Substitutions in a minibinder against a Halomonas host attachment protein

A glycine set in a helix, with no side chain to cover its backbone, was the most distinctive residue of this site on the host attachment protein from Halomonas. Around it lay hydrophobic residues, several basic side chains and a strand.

The target sequence: MKRYIIAADAARARIFTQEKNGDVQEIDSLVHTESREHPGDLRTGGSGGVDDSAGQGIRQSDKSVTTMQNESLVFAKEVAEYMRKARTQNQTDSFIVFSAPKFLGDLREKLDSVTRGMIVKTVDKDVSKDSEQQIAEKLRNI

The starting minibinder, 67 residues long: SAELYREFARRFVELLRAIKGMPVQEQKDRFYLFMNEVQERLGDSEAAFSFYEYLLEQFPAFLEAQQ

This is the structural model for those sequences.
């Protein structure tokens, strides 16, 4: 069976294939773009409207947390769409996901039920800086 | 619990009987939907992952036996 490995967090995802002989190859990567912000725009108002609230700056930590949660869910949707496309194009038979529980929960929320069922294993390890060989070694040890 | 594993093992056999002879893509979709339900009920334990791998071994063999 062909297997895709998804190593993801709220900022990026690295996609690998693993062949029968255990070889691991990175075939793609996704990087979260700040969907509500441009590089020159640092305002993070929770309403997403125009800046018409004079004297009402960013003063609520709850809005900052909600914005980070929304950005995580936006990227989780992008990763989920990648995974669904891989399923519908018959590029893989299963997934292994390396992710912390928070992002994994966000990802599962954005996946359709069929694609979610293709995840055979989840691993709570940060492999964002791992080489293909280090990923292969970790796969042998799970 | 062991009771849930037995329940899902029985339901897996029933699934295979119900989907036999359908188009291959529909059989796959039905199987992955079943896997999603199993994962929601059994979670992330090591025993649960062993059960998932067992199902993922049995289903391709079932598809191949129909060809």
């Amino acid at each position: 069976m062909k297997r895709y490995i998804i190593a993801a967090d709220a900022a990026r995802a690295r996609i690998f294939t693993q062949e029968k002989n255990g070889d691991v190859q990175e075939i793609d990567s996704l990087v979260h773009t700040e969907s509500r912000e441009h590089p020159g725009d640092l305002r993070t108002g929770g309403s997403g409207g125009v800046d018409d609230s004079a004297g009402q700056g960013i003063r609520q930590s709850d809005k900052s947390v909600t914005t980070m949660q929304n950005e995580s869910l936006v990227f989780a949707k992008e990763v989920a769409e990648y995974m669904r496309k891989a399923r519908t194009q018959n590029q893989t038979d299963s997934f292994i996901v390396f992710s912390a529980p928070k992002f994994l929960g966000d990802l599962r929320e954005k996946l359709d039920s069929v694609t979610r069922g293709m995840i055979v294993k989840t691993v709570d390890k940060d492999v964002s800086k791992d080489s293909e060989q280090q990923i292969a070694e970790k796969l042998r040890n799970i | 619990s062991a009771e849930l594993y037995r329940e899902f093992a029985r339901r897996f056999v029933e699934l295979l009987r119900a989907i036999k002879g359908m188009p291959v893509q529909e059989q796959k979709d039905r199987f992955y939907l079943f896997m999603n339900e199993v994962q929601e009920r059994l979670g992330d334990s090591e025993a649960a992952f062993s059960f998932y791998e067992y199902l993922l071994e049995q289903f391709p063999a079932f598809l191949e036996a129909q060809q």

All structures and effects on binding described here came from computed models of the complex, and none was measured. Each mutant was built on and compared with the best design so far, called the parent sequence.

Mutant 1. F49Q replaced a phenylalanine in the binder's third helix that rested against target K121. The substitution appeared highly detrimental to predicted binding. The model found no reliable placement for the binder, so no new contacts could be read. In this background, the ring probably gave the lysine's hydrocarbon stem a surface that glutamine did not match.

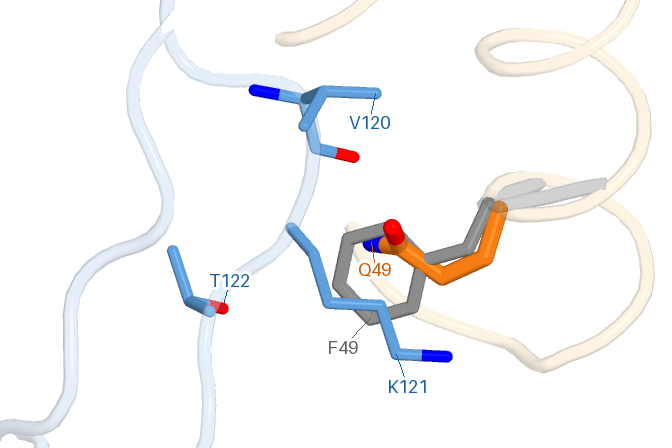
F49Q overlaid on the parent's pose, with the old side chain in gray, the new one in orange, and target V120, K121 and T122 in blue. These views use one predicted model apiece and draw its polar contacts as dashes; a bond that most other predictions lack is treated as absent in the text.

Mutant 2. R30I and N36G, in the second helix, were combined with F49Q. Binder R30 had no stable partner, N36 lay against target S113 and R116, and F49 against target K121. All told, the variant was predicted to bind far more weakly. Its docking was uncertain. F49Q alone had done as much, so the effects of the other two could not be separated.

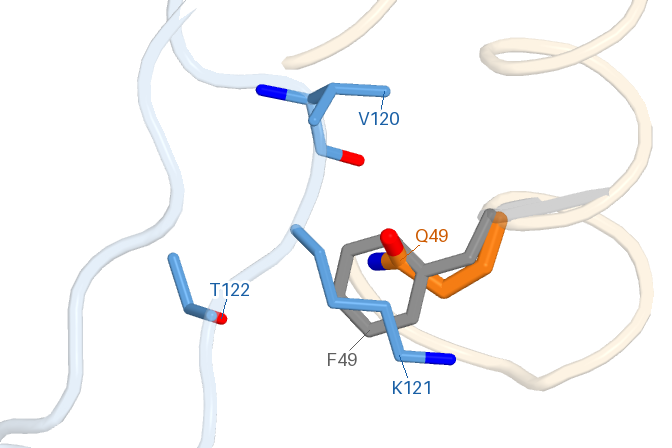
F49Q overlaid on the parent's pose beside target V120, K121 and T122.

Mutant 3. D44A removed a carboxylate from a binder loop, where it had grazed target T122. With this substitution, the complex was expected to form less readily. The alanine made no lasting contact, and a new salt bridge from binder E40 to target R108 did not make up the difference. Negative charge may be useful near so basic a surface even without close contact.

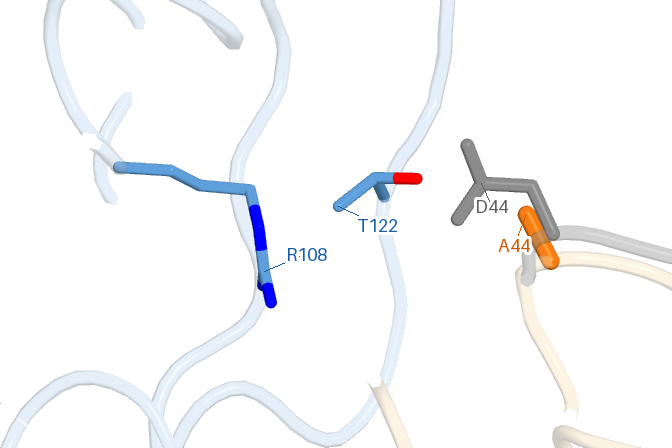
D44A with target R108 and T122.

Mutant 4. Q39V and E40D altered the second helix, and E53R the third. Binder Q39 had hydrogen-bonded to the backbone of target I119, E40 had formed a salt bridge with target R116, and E53 had no regular contact. The prediction classed this mutant as strongly affinity-reducing. No trustworthy arrangement emerged. Valine's side chain cannot hydrogen-bond, aspartate has less reach than glutamate, and arginine adds positive charge near a basic site, so any of the three could have contributed.

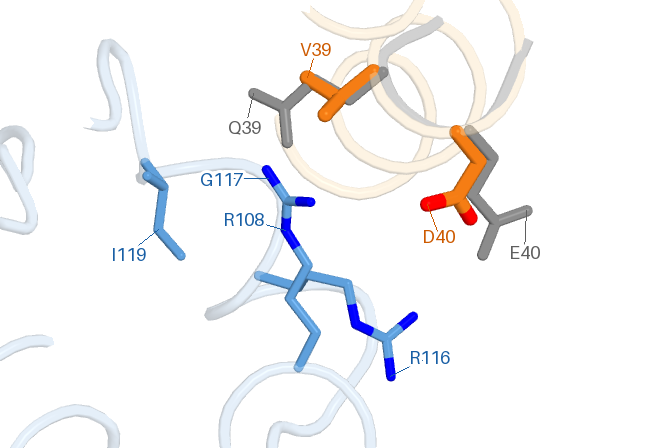
Q39V and E40D superposed on the parent's pose, with target R108, R116, G117 and I119.

Mutant 5. L33V, M35L and Y52L reshaped three largely hydrophobic side chains. In the second helix, L33 had covered target S113 and V114 while M35 lay over target G117; in the third, Y52 only brushed target V120. After these substitutions, the modelled binder held on much more loosely than the parent sequence did. Its position was unresolved. Shorter or differently branched side chains may have fitted the target helix poorly, though no single change could be blamed.

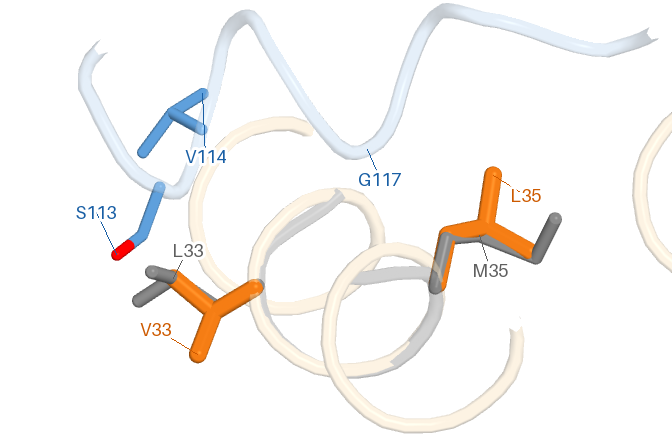
L33V and M35L in the parent's pose, with target S113, V114 and G117.

Mutant 6. Y32R replaced a second-helix tyrosine that hydrogen-bonded to the backbone of target D93 and nestled against target V114 and M118. With this modification, predicted affinity fell sharply. The binder could not be placed with confidence. Tyrosine presumably suited the spot by offering both a ring for the hydrophobic pair and a hydroxyl for the backbone, whereas arginine brought a flexible, charged chain.

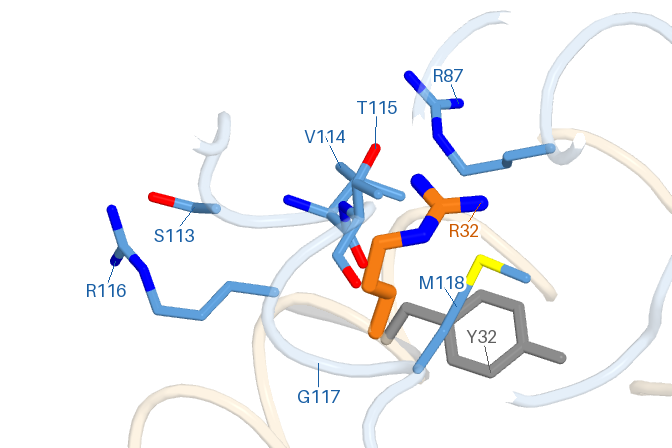
Y32R overlaid on the parent's pose, with target residues including R87, V114 and M118.

Mutant 7. Q25P, Y32L and L33N all lay in the second helix. Binder Q25 had skimmed target N90, while Y32 and L33 between them touched target D93, S113, V114 and M118. The combination appeared very damaging to computed binding. It yielded no dependable complex. Leucine lacks the tyrosine's ring and hydroxyl, asparagine is a polar partner for valine, and proline can disturb a helix, all plausible contributors.

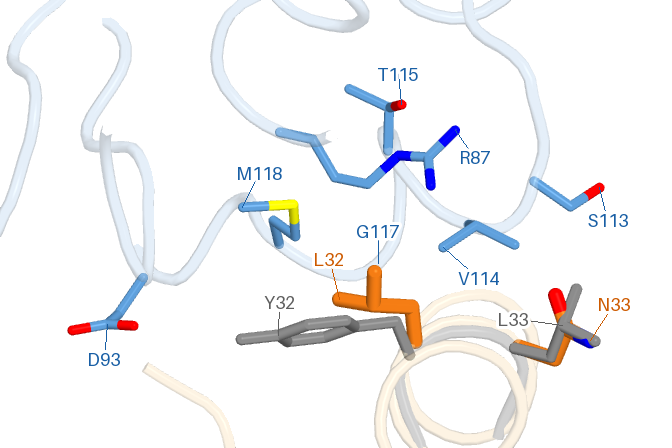
Y32L and L33N superposed on the parent's pose, with target residues including D93, S113, V114 and M118.

Mutant 8. K28D reversed the charge of a second-helix lysine in glancing contact with target N90. Overall, the variant bound far more weakly in the prediction. No clear binding mode was found, and so slight a contact does not explain the loss. An aspartate next to binder D29 may have upset the local charge balance.

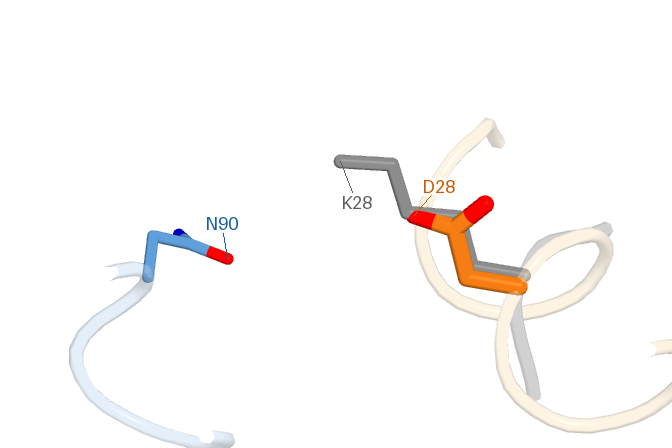
K28D in the parent's pose, with target N90.

Mutant 9. F49L exchanged the ring lying on target K121 for a smaller aliphatic group. The resulting complex was predicted to form much less readily. Its geometry was too uncertain to assign contacts. Hydrophobicity alone seemed insufficient here, perhaps because leucine lacks phenylalanine's reach and flat face.

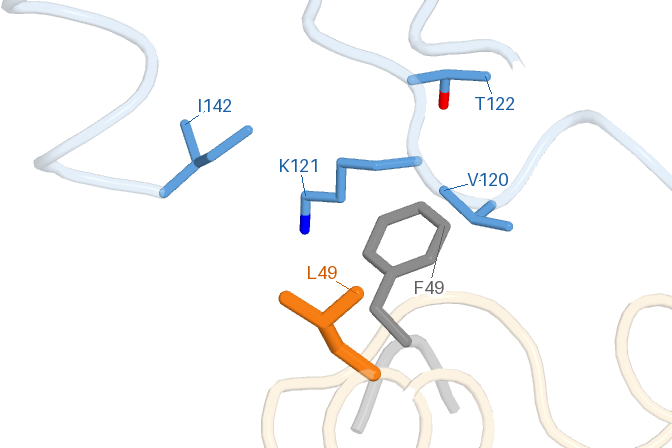
F49L with target V120, K121, T122 and I142.

Mutant 10. F49H put a different ring at the same contact with target K121. By computation, the mutant was strongly affinity-reducing. Again the binder had no well-defined position. Histidine is aromatic but smaller and more polar, and probably did not reproduce the phenylalanine's packing.

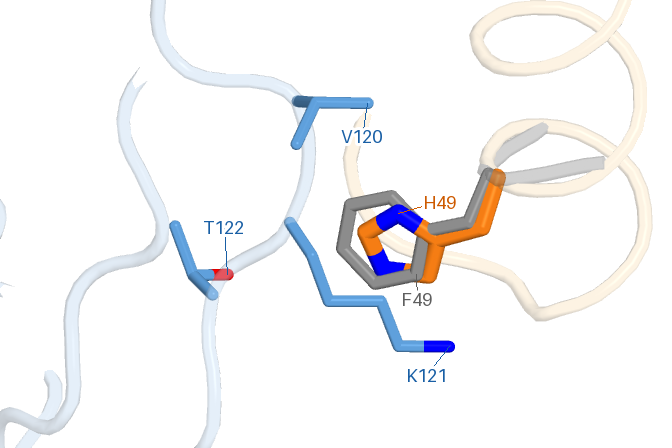
F49H overlaid on the parent's pose, with target V120, K121 and T122.

Mutant 11. Q25E, M35W and P60A were made together. Binder Q25 had lightly touched target N90, M35 had covered target G117, and P60, in the third helix, had met target M1. Afterwards, the binder was expected to grip the target far more loosely than the parent sequence. No convincing docking remained. Tryptophan may have been too bulky for the close approach over the glycine, but it was not tested alone.

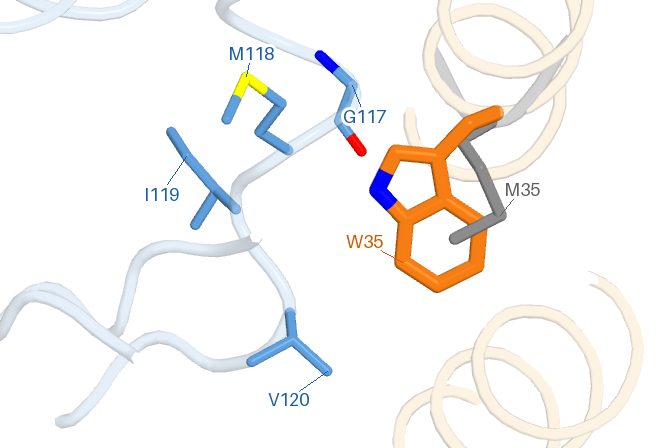
M35W superposed on the parent's pose, with target G117, M118, I119 and V120.

Mutant 12. R30I, this time alone, replaced a second-helix arginine that had no persistent contact with the target. Through this substitution, predicted affinity rose, and the mutant became the parent sequence. The isoleucine found no target partner either, but binder D44 gained a backbone hydrogen bond to target K121, and binder Y52 settled against target V120. The effect was presumably indirect, through the binder's own packing or its reduced positive charge.

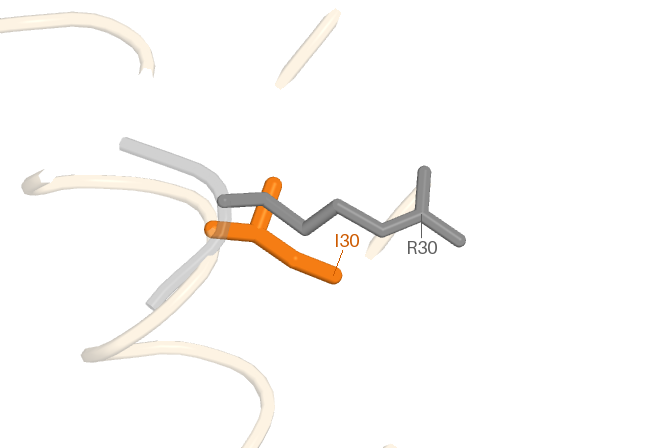
R30I, with no target residue close enough to be drawn.

Mutant 13. F49Q was made on the R30I background, where the phenylalanine lay against target V120, K121 and I142. It appeared severely detrimental to modelled binding. The complex could not be defined reliably. With its neighbours in the third helix unchanged, glutamine apparently could not compensate for the ring's lost packing.

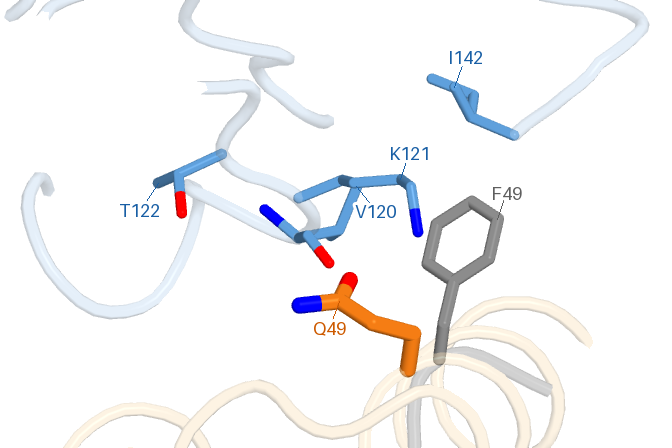
F49Q with target V120, K121, T122 and I142.

Mutant 14. S50N changed a third-helix serine that had no consistent target partner. On balance, the variant was predicted to bind more strongly, and S50N joined R30I in the parent sequence. The asparagine made no stable contact in this model either, so the contacts leave the gain unexplained.

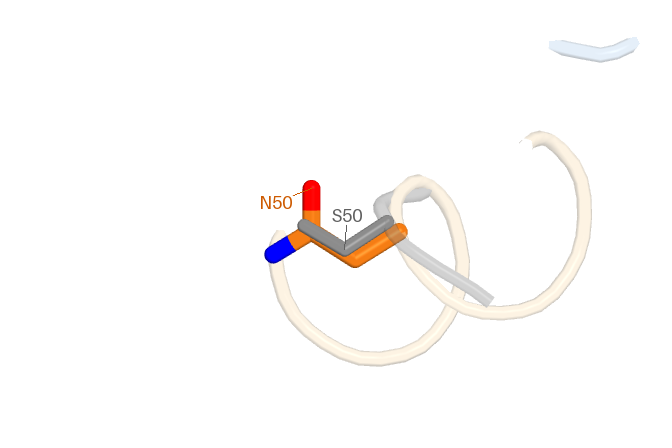
S50N, with no target residue near enough to be shown.

Mutant 15. Q25G, Y32S and E40Q altered the second helix. Binder Q25 had grazed target R87 and N90, Y32 still engaged target D93, V114 and M118, and E40 now only just reached target R116. With these substitutions, the complex was expected to form far less readily. No credible placement survived. Loss of the tyrosine was a likely cause, in keeping with Y32R, although a flexible glycine and a missing negative charge could also have mattered.

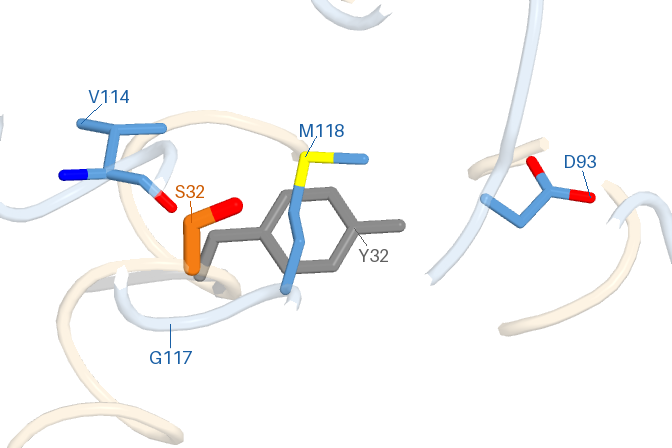
Y32S in the parent's pose, with target D93, V114, G117 and M118.

Mutant 16. F49Q, Y52R and P60I all lay in the third helix. In the parent sequence, F49 rested on target V120 and K121, Y52 lay against target V120, and P60 no longer had a regular contact. The prediction classed this mutant as strongly affinity-enhancing, and all three substitutions were kept. Binder Q49 stayed against target K121 and hydrogen-bonded to both the backbone and side chain of target T122. Binder I60 met target D93, while R52 sat near the like charge of target R108, ordinarily a liability. Elsewhere, binder D44 formed a salt bridge with target R108, and binder E53 came against target V120. Binder Q39 gave up its packing on target G117 and its hydrogen bonds to the backbones of G117 and I119, leaning on R108 instead. Replacing the proline or the tyrosine may have reseated the helix so that glutamine could reach the strand. Neither substitution was isolated, however, and F49Q had not previously been paired with S50N, so the credit belongs to the combination.

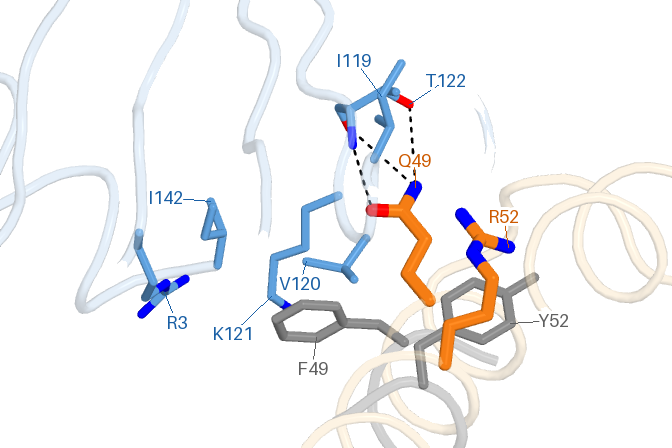
F49Q and Y52R with target R3, I119, V120, K121, T122 and I142.

The best design was mutant 16, carrying R30I, F49Q, S50N, Y52R and P60I. Its interface was modelled with confidence, and its predicted binding was far better than that of the starting design.

The final sequence: SAELYREFARRFVELLRAIKGMPVQEQKDIFYLFMNEVQERLGDSEAAQNFREYLLEQFIAFLEAQQ

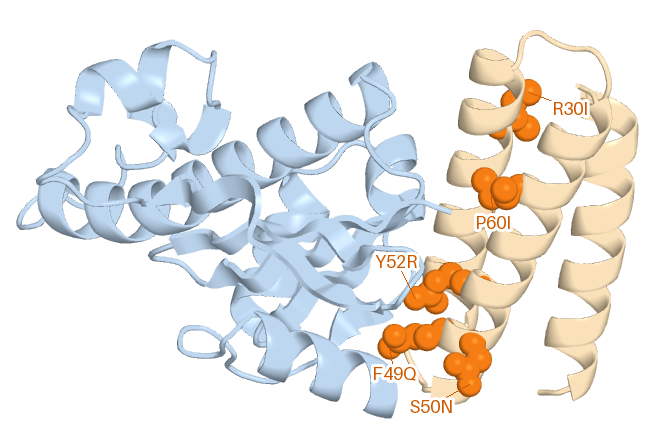
The whole final complex, with the target in pale blue, the binder in pale orange, and side chains that differ from the start as orange spheres.

For this target, the predictions favored keeping the contact face of the binder's second helix. That meant a tyrosine at 32 for target V114, M118 and the D93 backbone, a leucine at 33 over target S113 and V114, a flexible methionine at 35 over target G117, and an asparagine at 36 against target S113 and R116. The evidence was firmest for Y32, since the others were changed only in groups.

Around that core, the models favored acidic side chains facing the target's basic ones. In the final complex, binder D29 paired with target R87, E40 with R116, D44 with R108, and E53 with R3 and K121. Isoleucine at binder position 30 and asparagine at 50 each helped without a direct contact when introduced, though N50 ultimately hydrogen-bonded to target K121.

At binder position 49, the preference depended on context. Phenylalanine was favored over leucine, histidine and glutamine when it alone was changed, whereas glutamine bonded to target T122 belonged to the best design alongside N50, R52 and I60. The predictions argued against replacing Y32, reversing the charge of K28, stripping the carboxylate from D44, or exchanging F49 in isolation.